Scientist: The target is large ribosomal subunit protein eL27: MGKFMKPGKVVLVLAGGYSGHKVVIMKNIDDGTSDRPYSHALVAGIDRYPQKVTAAMGKNKITKRSKIKSFVKVYKYIHLMPTRYSVDIPLDKSVINKDIFRDPALKCKAQREAKIKFEERYKTGQNKWFFQKLRF

The starting antibody Fv, numbered sequentially along each chain, is: VH: QVQLVQSGAEVKKPGASVKVSCKAFGYTFTDDLTHWVRQAPGQGLEWVGWIQNYFNYSRYAQKFQGRVTMTRDTSISTAYMELSRLRSDDTAVYYCARSSLLNLGIADSWGQGTMVTVSS VL: DIQMTQSPSSVSASVGDRVTIACQASQYINNGINWYQQRPGKAPQLLIYKATGLESGVPSRFSGSGSGTDFTLTINSLQPEDFATYYCQQATITSWTFGGGTKLEIK

In silico complex, binder last:
Amino acid sequence: MGKFMKPGKVVLVLAGGYSGHKVVIMKNIDDGTSDRPYSHALVAGIDRYPQKVTAAMGKNKITKRSKIKSFVKVYKYIHLMPTRYSVDIPLDKSVINKDIFRDPALKCKAQREAKIKFEERYKTGQNKWFFQKLRF
Amino acid sequence: QVQLVQSGAEVKKPGASVKVSCKAFGYTFTDDLTHWVRQAPGQGLEWVGWIQNYFNYSRYAQKFQGRVTMTRDTSISTAYMELSRLRSDDTAVYYCARSSLLNLGIADSWGQGTMVTVSS
Amino acid sequence: DIQMTQSPSSVSASVGDRVTIACQASQYINNGINWYQQRPGKAPQLLIYKATGLESGVPSRFSGSGSGTDFTLTINSLQPEDFATYYCQQATITSWTFGGGTKLEIK
């Protein structure tokens, strides 16, 4: 189980308001902590997915369609489904960490970091599966 | 397109186990979930669970926890469902169904069904 | 688990009729419902996904509507091949729940 939750792994959320959303593991905590005595992970994910873009589109339309809304959250492993996909998006762990939940300003900064890095990666055309909205 | 072909009908006694297979054709098996859905004679559809084909990672409906095991063999693109400690009310047609990782809530291809009869 | 209450359990209709089948979820599911057709002796086939989306190859006489907890499948101008059993299905990534089914019979 732990080998499927390593940083950079793409997993699916199984519970809560983001159920069915794709997230990337930021930090896996296989043995738990004193305040969370169960396996859990810090994740960064996509709340609102970008729209499709083509080379024929104008610069302004591409920019507008490339917008992403991100989130950061902690999940129990039982609420995550691993996938075979990984991403190498360089999310800054000094900004996105478990301490952000104690301060709304830190959480906002972490979500902005994820948003910026996800949008930068989306514009390169890499990791296409991660940026595709799942159907339910 | 995707085609799912299941193993043949089974007749079992109460207390036995049954293992049904579902072989996939026509697309990359490892990108999919395999769902199992059963239908007792004259009754509706009942979800049993799913397995992620790439990993041996699964979720079962609460009713079947402890009695069902789902596995797969990626080298032959085949998923399996094993149901143990069979009872007469487990008599049903067992279907496998496919969801892609893009369309996880949708069963877009179904196997032909496997009749499992449990009789004393 | 979310319960799906489907009505009616059966309906008799003639070719050319309009038929409406209802499904109610026990809790809010937004548009997270799919509809399947099952002909006698056959596996189910997907008709409608996410309440309103028509699956490829499904005739336009089929339509879905609703959101929240109340959903409807409508079949306009019934054809002979439409006499089958119809199921609604709620899907979360962790579980599926089917309605009890509606058998559509020729009058």
């Amino acid at each position: 189980m732990g080998k499927f939750m390593k940083p950079g792994k793409v997993v699916l959320v199984l519970a809560g308001g983001y159920s069915g959303h794709k997230v990337v593991i930021m930090k896996n905590i296989d043995d738990g902590t004193s305040d969370r005595p169960y396996s859990h992970a810090l994740v960064a994910g996509i709340d609102r997915y970008p729209q499709k873009v083509t080379a024929a589109m104008g610069k302004n339309k591409i920019t507008k369609r490339s917008k992403i809304k991100s989130f950061v959250k902690v999940y129990k492993y039982i609420h995550l489904m691993p996938t075979r996909y990984s991403v190498d998006i360089p999310l800054d762990k000094s900004v996105i960490n478990k301490d952000i939940f104690r301060d709304p300003a830190l959480k906002c900064k972490a979500q902005r970091e994820a948003k910026i890095k996800f949008e930068e990666r989306y514009k390169t055309g890499q990791n296409k599966w991660f940026f595709q909205k799942l159907r339910f | 397109q995707v085609q799912l072909v299941q193993s043949g009908a089974e007749v079992k006694k109460p207390g036995a186990s049954v293992k049904v297979s579902c072989k996939a054709f026509g697309y990359t098996f490892t990108d999919d979930l395999t769902h199992w859905v059963r239908q007792a004679p004259g009754q509706g559809l009942e979800w049993v669970g799913w397995i992620q084909n790439y990993f041996n990672y699964s979720r079962y409906a609460q009713k079947f926890q402890g009695r069902v095991t789902m596995t797969r063999d990626t080298s032959i693109s085949t998923a399996y469902m094993e149901l143990s400690r069979l009872r007469s009310d487990d008599t049903a047609v067992y279907y496998c169904a496919r969801s892609s990782l893009l369309n996880l809530g949708i069963a877009d291809s179904w196997g032909q069904g496997t009749m499992v009869t449990v009789s004393s | 688990d979310i319960q799906m209450t489907q009505s009616p359990s059966s309906v008799s209709a003639s070719v050319g009729d309009r038929v409406t089948i209802a499904c109610q979820a026990s809790q809010y599911i937004n548009n997270g419902i799919n509809w399947y057709q099952q002909r006698p002796g056959k596996a189910p086939q997907l008709l409608i996904y996410k309440a309103t989306g028509l699956e490829s190859g499904v005739p336009s006489r089929f339509s879905g509507s609703g959101s929240g907890t109340d959903f409807t499948l409508t079949i306009n101008s019934l054809q002979p091949e439409d006499f089958a059993t119809y199921y609604c299905q709620q899907a979360t990534i962790t579980s599926w729940t089917f309605g009890g089914g509606t058998k559509l019979e020729i009058k």

Colleague: All structures and binding outcomes here are computed predictions, not laboratory measurements.

Scientist: VH Ser100, in CDR-H3, has no lasting contact with the target. I'm tempted to drop Ser100 to Glu from the panel. Would that mean missing a better binder?

Colleague: Yes, keep it; it is predicted to bind better and becomes the incumbent. Glu100 makes no lasting contact either, but VH Leu102 and Leu104 now rest against target Leu134. The benefit may be indirect, through the shape of the loop.

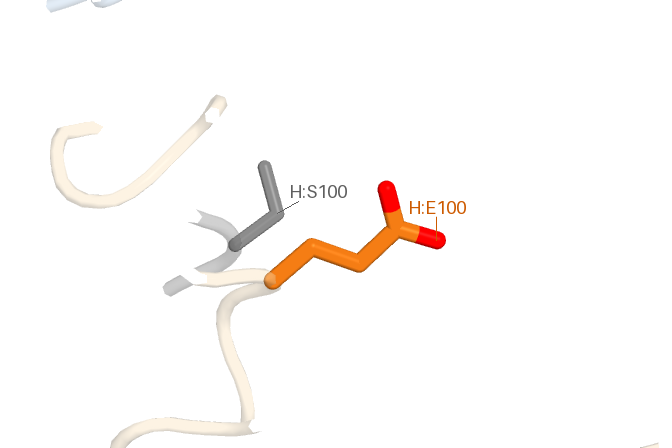
VH Ser100 to Glu, with the old side chain gray and the new one orange; target residues, otherwise blue, are too distant to appear. These views use one predicted model apiece and draw its polar contacts as dashes; the text goes by what most predictions agree on, which may be fewer bonds.

Scientist: VH Leu101 lies against target Thr83 and Trp129. Claim: the Leu101 to Val variant binds better than the incumbent. Agree or disagree?

Colleague: Disagree; predicted binding is far worse. Valine only grazes target Leu12, Met81, Thr83 and Leu134, and VH Leu102 loses target Gln132. The shorter side chain probably cannot reach Trp129, so leucine stays.

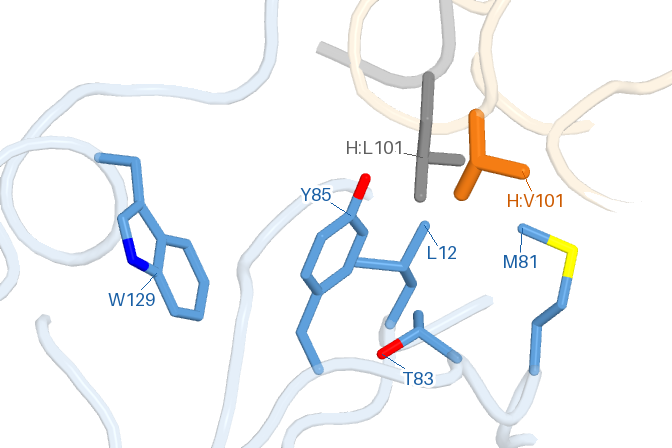
VH Leu101 to Val, with target Leu12, Met81, Thr83, Tyr85 and Trp129.

Scientist: VH Leu102 touches target Trp129, Gln132 and Leu134, and shares a backbone hydrogen bond with Arg135. Does Leu102 to Glu hurt binding?

Colleague: Yes, it hurts predicted binding. Glutamate keeps Trp129 and hydrogen-bonds to target Tyr85, which VH Leu101 now touches too. Those gains apparently cannot replace leucine's other contacts, and a charge may sit poorly on this partly hydrophobic patch.

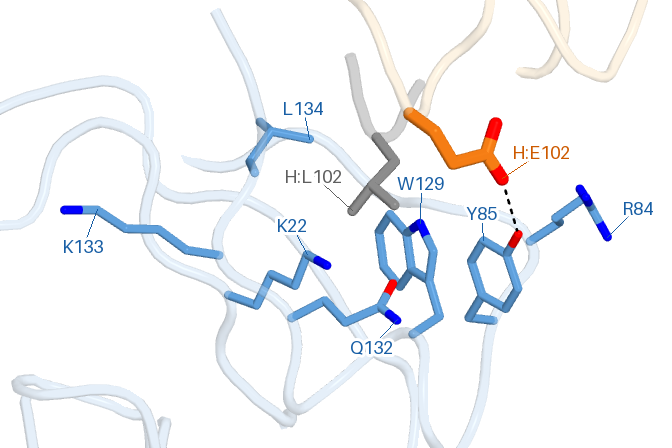
VH Leu102 to Glu, with target Tyr85, Trp129, Gln132 and Leu134.

Scientist: VH Leu104 sits against target Leu134 and Phe136. Would I miss a better binder by dropping Leu104 to Phe?

Colleague: Yes; modelled binding improves, and Phe104 joins Glu100 in the incumbent. It keeps both contacts and adds a backbone-to-backbone hydrogen bond with target Arg135. The larger ring probably fits this hydrophobic surface better, settling the loop against the target's C-terminal tail.

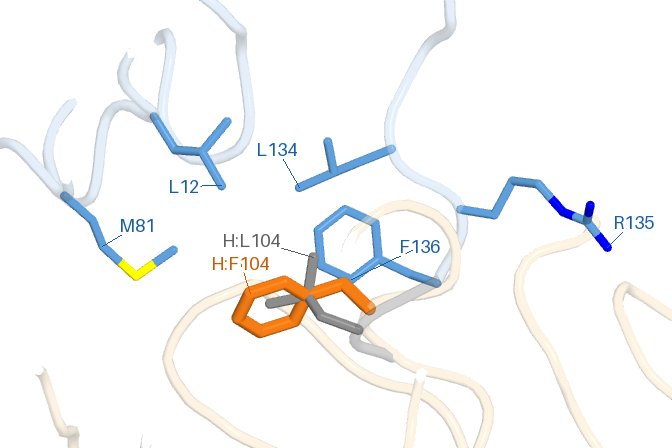
VH Leu104 to Phe, with target Leu12, Met81, Leu134, Arg135 and Phe136.

Scientist: VL Ile93, in CDR-L3, nestles among target Leu12, Leu14, Gly20 and Phe136. Claim: Ile93 to Leu beats the incumbent. Agree or disagree?

Colleague: Disagree; it is predicted to bind worse. Leucine retains the other partners but loses Leu12, although VH Tyr57 gains a hydrogen bond to the backbone of target Leu80. Since the two side chains are isomers, isoleucine's branching likely suits this spot better.

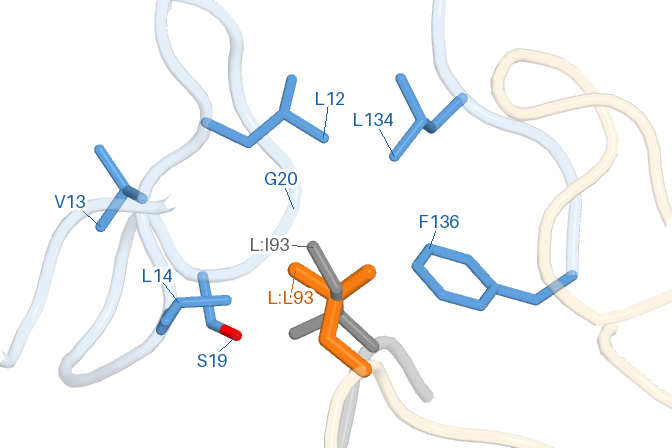
VL Ile93 to Leu, with target Leu12, Leu14, Gly20 and Phe136.

Scientist: VL Asn30, in CDR-L1, has no consistent partner on the target. Does Asn30 to Tyr hurt binding?

Colleague: No, computed binding is essentially unchanged, and the incumbent stays. Tyrosine finds no partner either, presumably because the position is too far from the target.

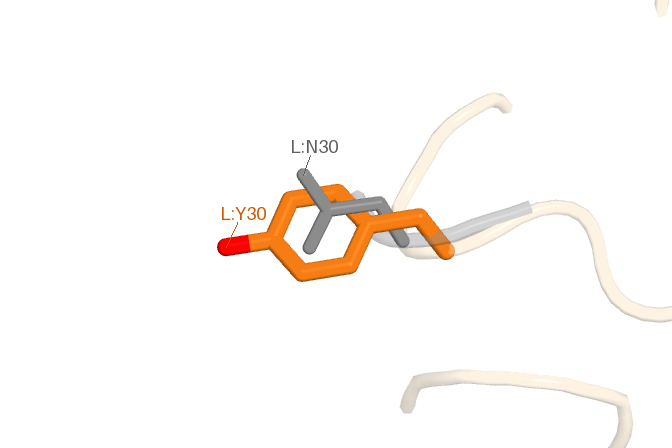
VL Asn30 to Tyr, with no target residue near enough to show.

Scientist: VH Ile106 only brushes target Arg135 and Phe136. I'm tempted to drop Ile106 to Leu. Would I be missing an improvement?

Colleague: No, drop it; predicted binding declines. Leucine loses even that light touch, and VL Lys50 no longer rests against target Arg135. Isoleucine may help arrange the residues around the tail.

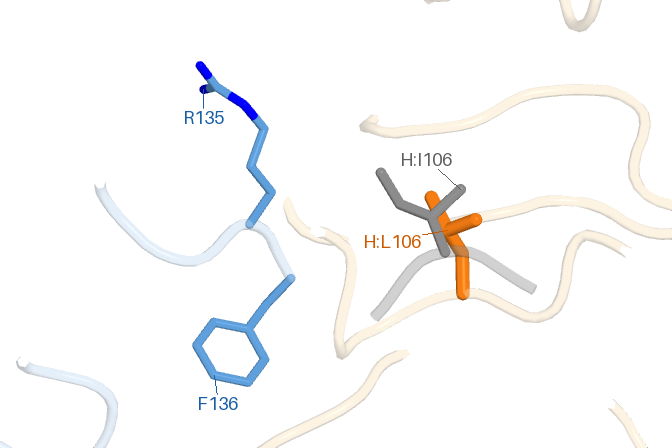
VH Ile106 to Leu, with target Arg135 and Phe136.

Scientist: VH Arg59, in CDR-H2, hydrogen-bonds to the backbone of target Ile78. Claim: Arg59 to Leu makes a better binder. Agree or disagree?

Colleague: Disagree; modelled binding is worse. Leucine's side chain cannot make that bond and merely skims target Leu14. VH Tyr57 gains a bond to the backbone of target Leu80, but in this background that seems too little compensation.

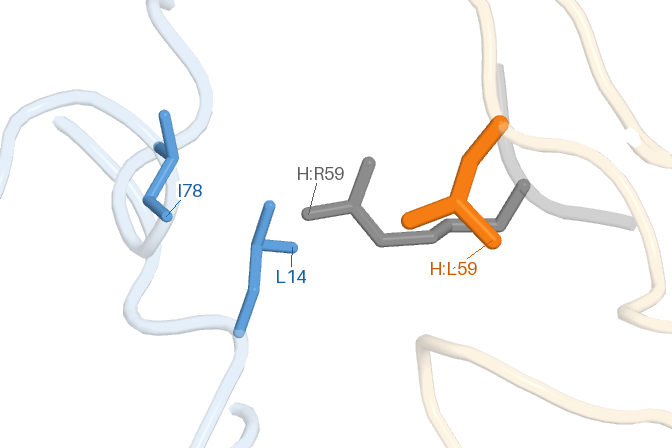
VH Arg59 to Leu, with target Leu14 and Ile78.

Scientist: With VH Phe104 present, VH Leu102 touches target Gln132 and Leu134 and still bonds to the Arg135 backbone. Does Leu102 to Glu hurt in this setting?

Colleague: Yes, predicted binding falls again. The backbone bond survives, but the side-chain contacts go, and VH Phe104 loses target Leu134 as well. Both glutamate variants give up Leu134, suggesting that it needs a nonpolar neighbour here.

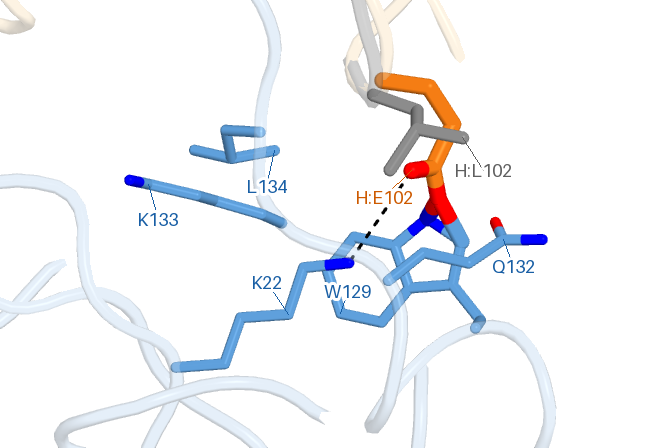
VH Leu102 to Glu, with target Lys22, Trp129, Gln132, Lys133 and Leu134.

Scientist: VL Asn34 makes only glancing contact with target Phe136. If I drop Asn34 to Phe, do I miss a better binder?

Colleague: No, drop it; computed binding declines. The ring does meet Phe136, VH Leu102 gains target Trp129, and a like-charge encounter between VL Lys50 and target Arg135 disappears. VH Leu101 loses target Thr83, but overall the contacts don't explain the decline.

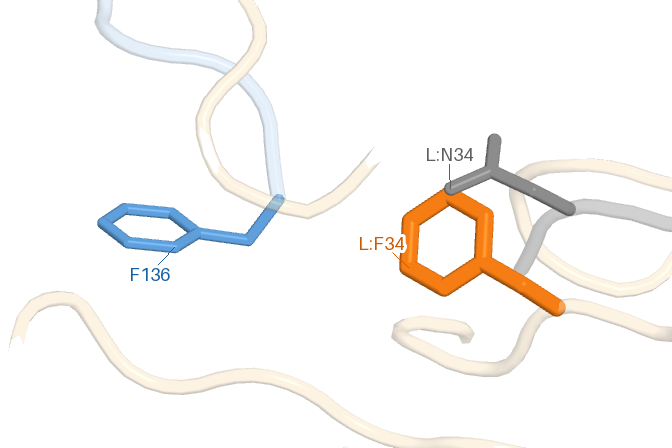
VL Asn34 to Phe, with target Phe136.

Scientist: Back to VH Arg59 and its bond to the target Ile78 backbone. Claim: Arg59 to Glu beats the incumbent. Agree or disagree?

Colleague: Disagree; it is expected to bind worse. Glutamate has just a faint contact with target Leu14. It cannot donate a hydrogen bond to a backbone carbonyl as arginine can, which may account for the loss here.

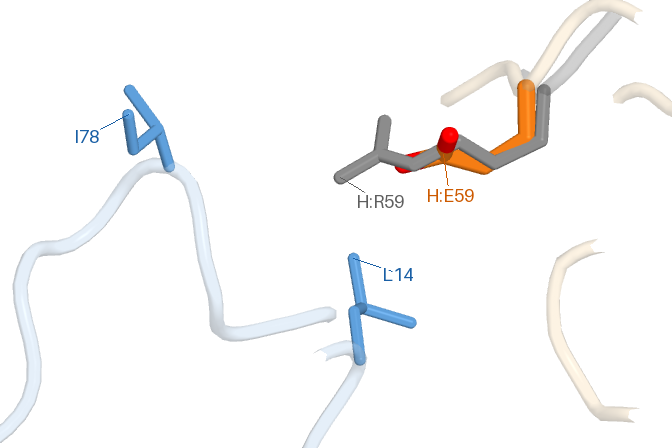
VH Arg59 to Glu, with target Leu14 and Ile78.

Scientist: VL Gly32, in CDR-L1, scarcely reaches target Phe136. Does Gly32 to Leu hurt binding?

Colleague: Yes, predicted binding suffers. Leucine presses against Phe136, VH Leu101 trades target Thr83 for Leu12, VH Leu102 gains target Trp129, and VL Lys50 bonds to the backbone of target Arg135. However, VH Phe104 and Gly105 lose their backbone bonds with Arg135. This bulky hydrophobic side chain may shift the tail out of line with CDR-H3.

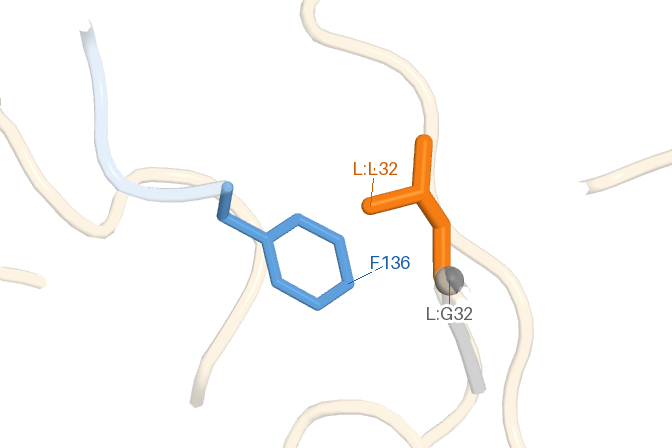
VL Gly32 to Leu beside target Phe136, with the old binder overlaid on the new pose.

Scientist: VH Gly105 pairs backbone to backbone with target Arg135. I'm tempted to drop Gly105 to Phe. Would that cost me a better binder?

Colleague: No, drop it; modelled binding is far worse. The ring reaches target Leu134 and Phe136, and some contacts appear elsewhere, but VH residues 103, 104 and 105 all lose their hydrogen bonds to Arg135. VH Phe104 also loses Phe136. Glycine's small size and flexibility probably let the backbones meet.

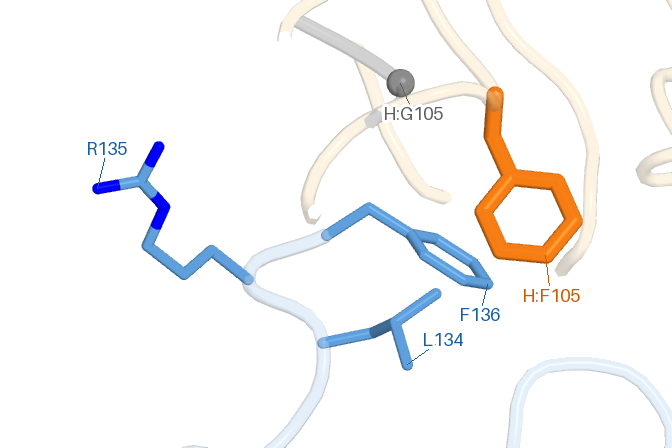
VH Gly105 to Phe, with target Leu134, Arg135 and Phe136.

Scientist: Consider VL Gly32 again, at the edge of target Phe136. Claim: Gly32 to Asn binds better than the incumbent. Agree or disagree?

Colleague: Agree; it is predicted to bind better and becomes the incumbent. Asparagine lies against Phe136, VH Phe104 gains target Met81, and VH Tyr57 reaches target Leu14 and bonds to the Leu80 backbone. The like-charge encounter of VL Lys50 with target Arg135 also goes. Smaller and more polar than leucine, asparagine seems to fill the space without disturbing the backbone pairing.

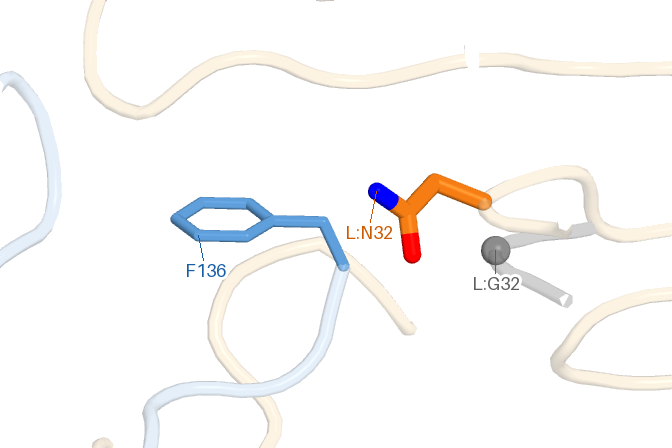
VL Gly32 to Asn, with target Phe136.

Scientist: VH Asn103 lies along target Arg135 and hydrogen-bonds to it. Does Asn103 to Leu hurt binding?

Colleague: Yes, predicted binding drops sharply. Leucine still touches Arg135 but lacks the bond, while VH Phe104 loses target Met81 and VL Tyr49 loses Arg135. The amide probably holds the arginine in a way a similarly shaped hydrocarbon cannot.

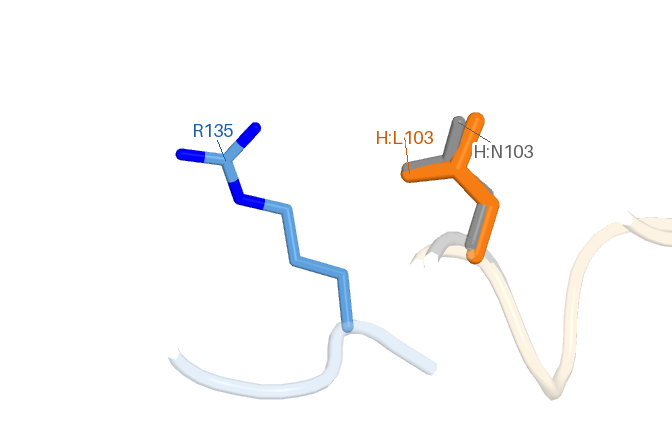
VH Asn103 to Leu, with target Arg135.

Scientist: With VL Asn32 present, VH Arg59 still bonds to the backbone of target Ile78. Would dropping Arg59 to Leu now mean missing a better binder?

Colleague: No, computed binding is about the same, so arginine stays. Leucine again just skims target Leu14, VH Tyr57 loses that residue, and VL Asn34 loses a hydrogen bond to the backbone of target Phe136. The contacts don't show why the substitution is now tolerated.

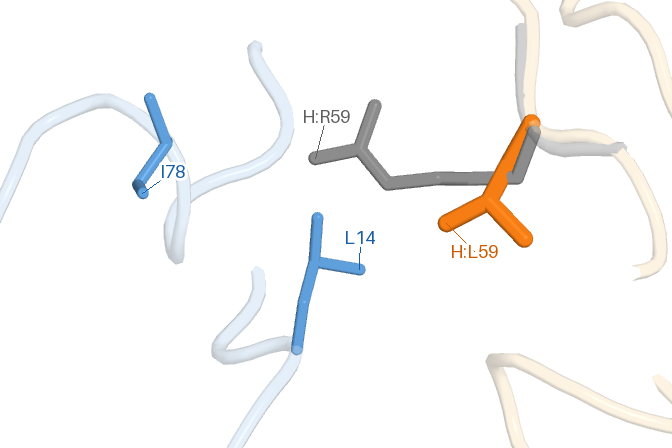
VH Arg59 to Leu, with target Leu14 and Ile78.

Scientist: VL Ile93 still contacts target Leu12, Leu14, Gly20 and Phe136. Claim: Ile93 to Arg beats the incumbent. Agree or disagree?

Colleague: Disagree; predicted binding is far worse. Arginine only brushes Leu14. VH Phe104 loses target Phe136 and its Arg135 backbone bond, and VH Tyr57 loses Leu14, though VH Leu101 and Leu102 pick up target Leu12 and Leu134, respectively. A long, charged side chain likely cannot settle into this hydrophobic patch and disturbs its neighbours.

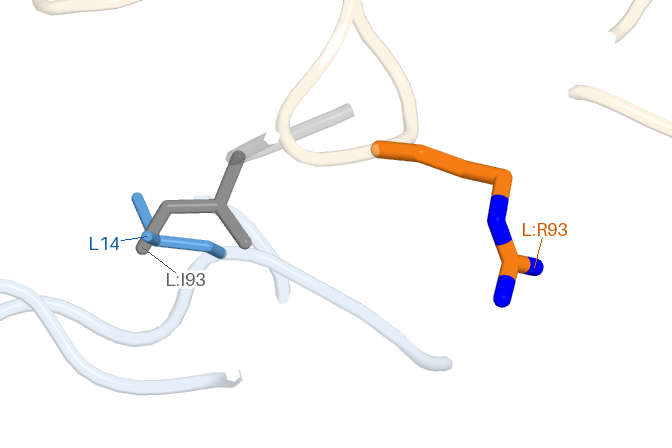
VL Ile93 to Arg beside target Leu14, with the old binder overlaid on the new pose.

Scientist: Which design is best overall?

Colleague: The one combining VH Ser100 to Glu, VH Leu104 to Phe and VL Gly32 to Asn, predicted to bind far better than the start, with a confidently modelled interface: VH: QVQLVQSGAEVKKPGASVKVSCKAFGYTFTDDLTHWVRQAPGQGLEWVGWIQNYFNYSRYAQKFQGRVTMTRDTSISTAYMELSRLRSDDTAVYYCARSELLNFGIADSWGQGTMVTVSS VL: DIQMTQSPSSVSASVGDRVTIACQASQYINNNINWYQQRPGKAPQLLIYKATGLESGVPSRFSGSGSGTDFTLTINSLQPEDFATYYCQQATITSWTFGGGTKLEIK

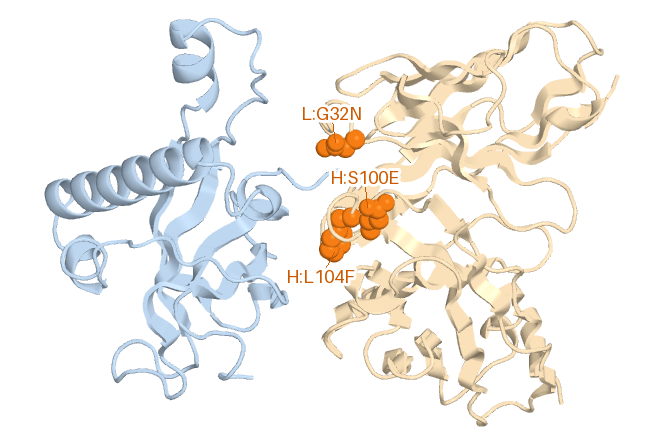
The final complex, with the target pale blue, the binder pale orange and the substituted side chains as orange spheres.

Scientist: So what does this target want from a binder?

Colleague: The predictions favor a close hold on the target's tail, Leu134 to Phe136. VH Leu102, Phe104 and Gly105 pair with the Arg135 backbone, and VH Asn103 adds a polar contact. That loop does best with leucines at 101 and 102, an amide at 103, an aromatic ring at 104 and glycine at 105, with VH Glu100 and Ile106 perhaps helping indirectly. VL Ile93 covers the hydrophobic patch at target Leu12 and Leu14, while asparagines at VL 32 and 34 suit target Phe136.

VH Trp50, Gln52, Tyr54, Phe55 and Tyr57 cover target Leu80 through Arg84, and VH Asp31 forms a salt bridge with Arg84, though no variant tests them. The value of VH Arg59 depends on the background.

The predictions argue against glutamate at VH 102, arginine or altered branching at VL 93, a shorter side chain at VH 101, and bulky hydrophobic residues at VH 105 or VL 32 and 34. Extra contact appears to be a poor trade when it costs the hydrogen bonds to target Arg135.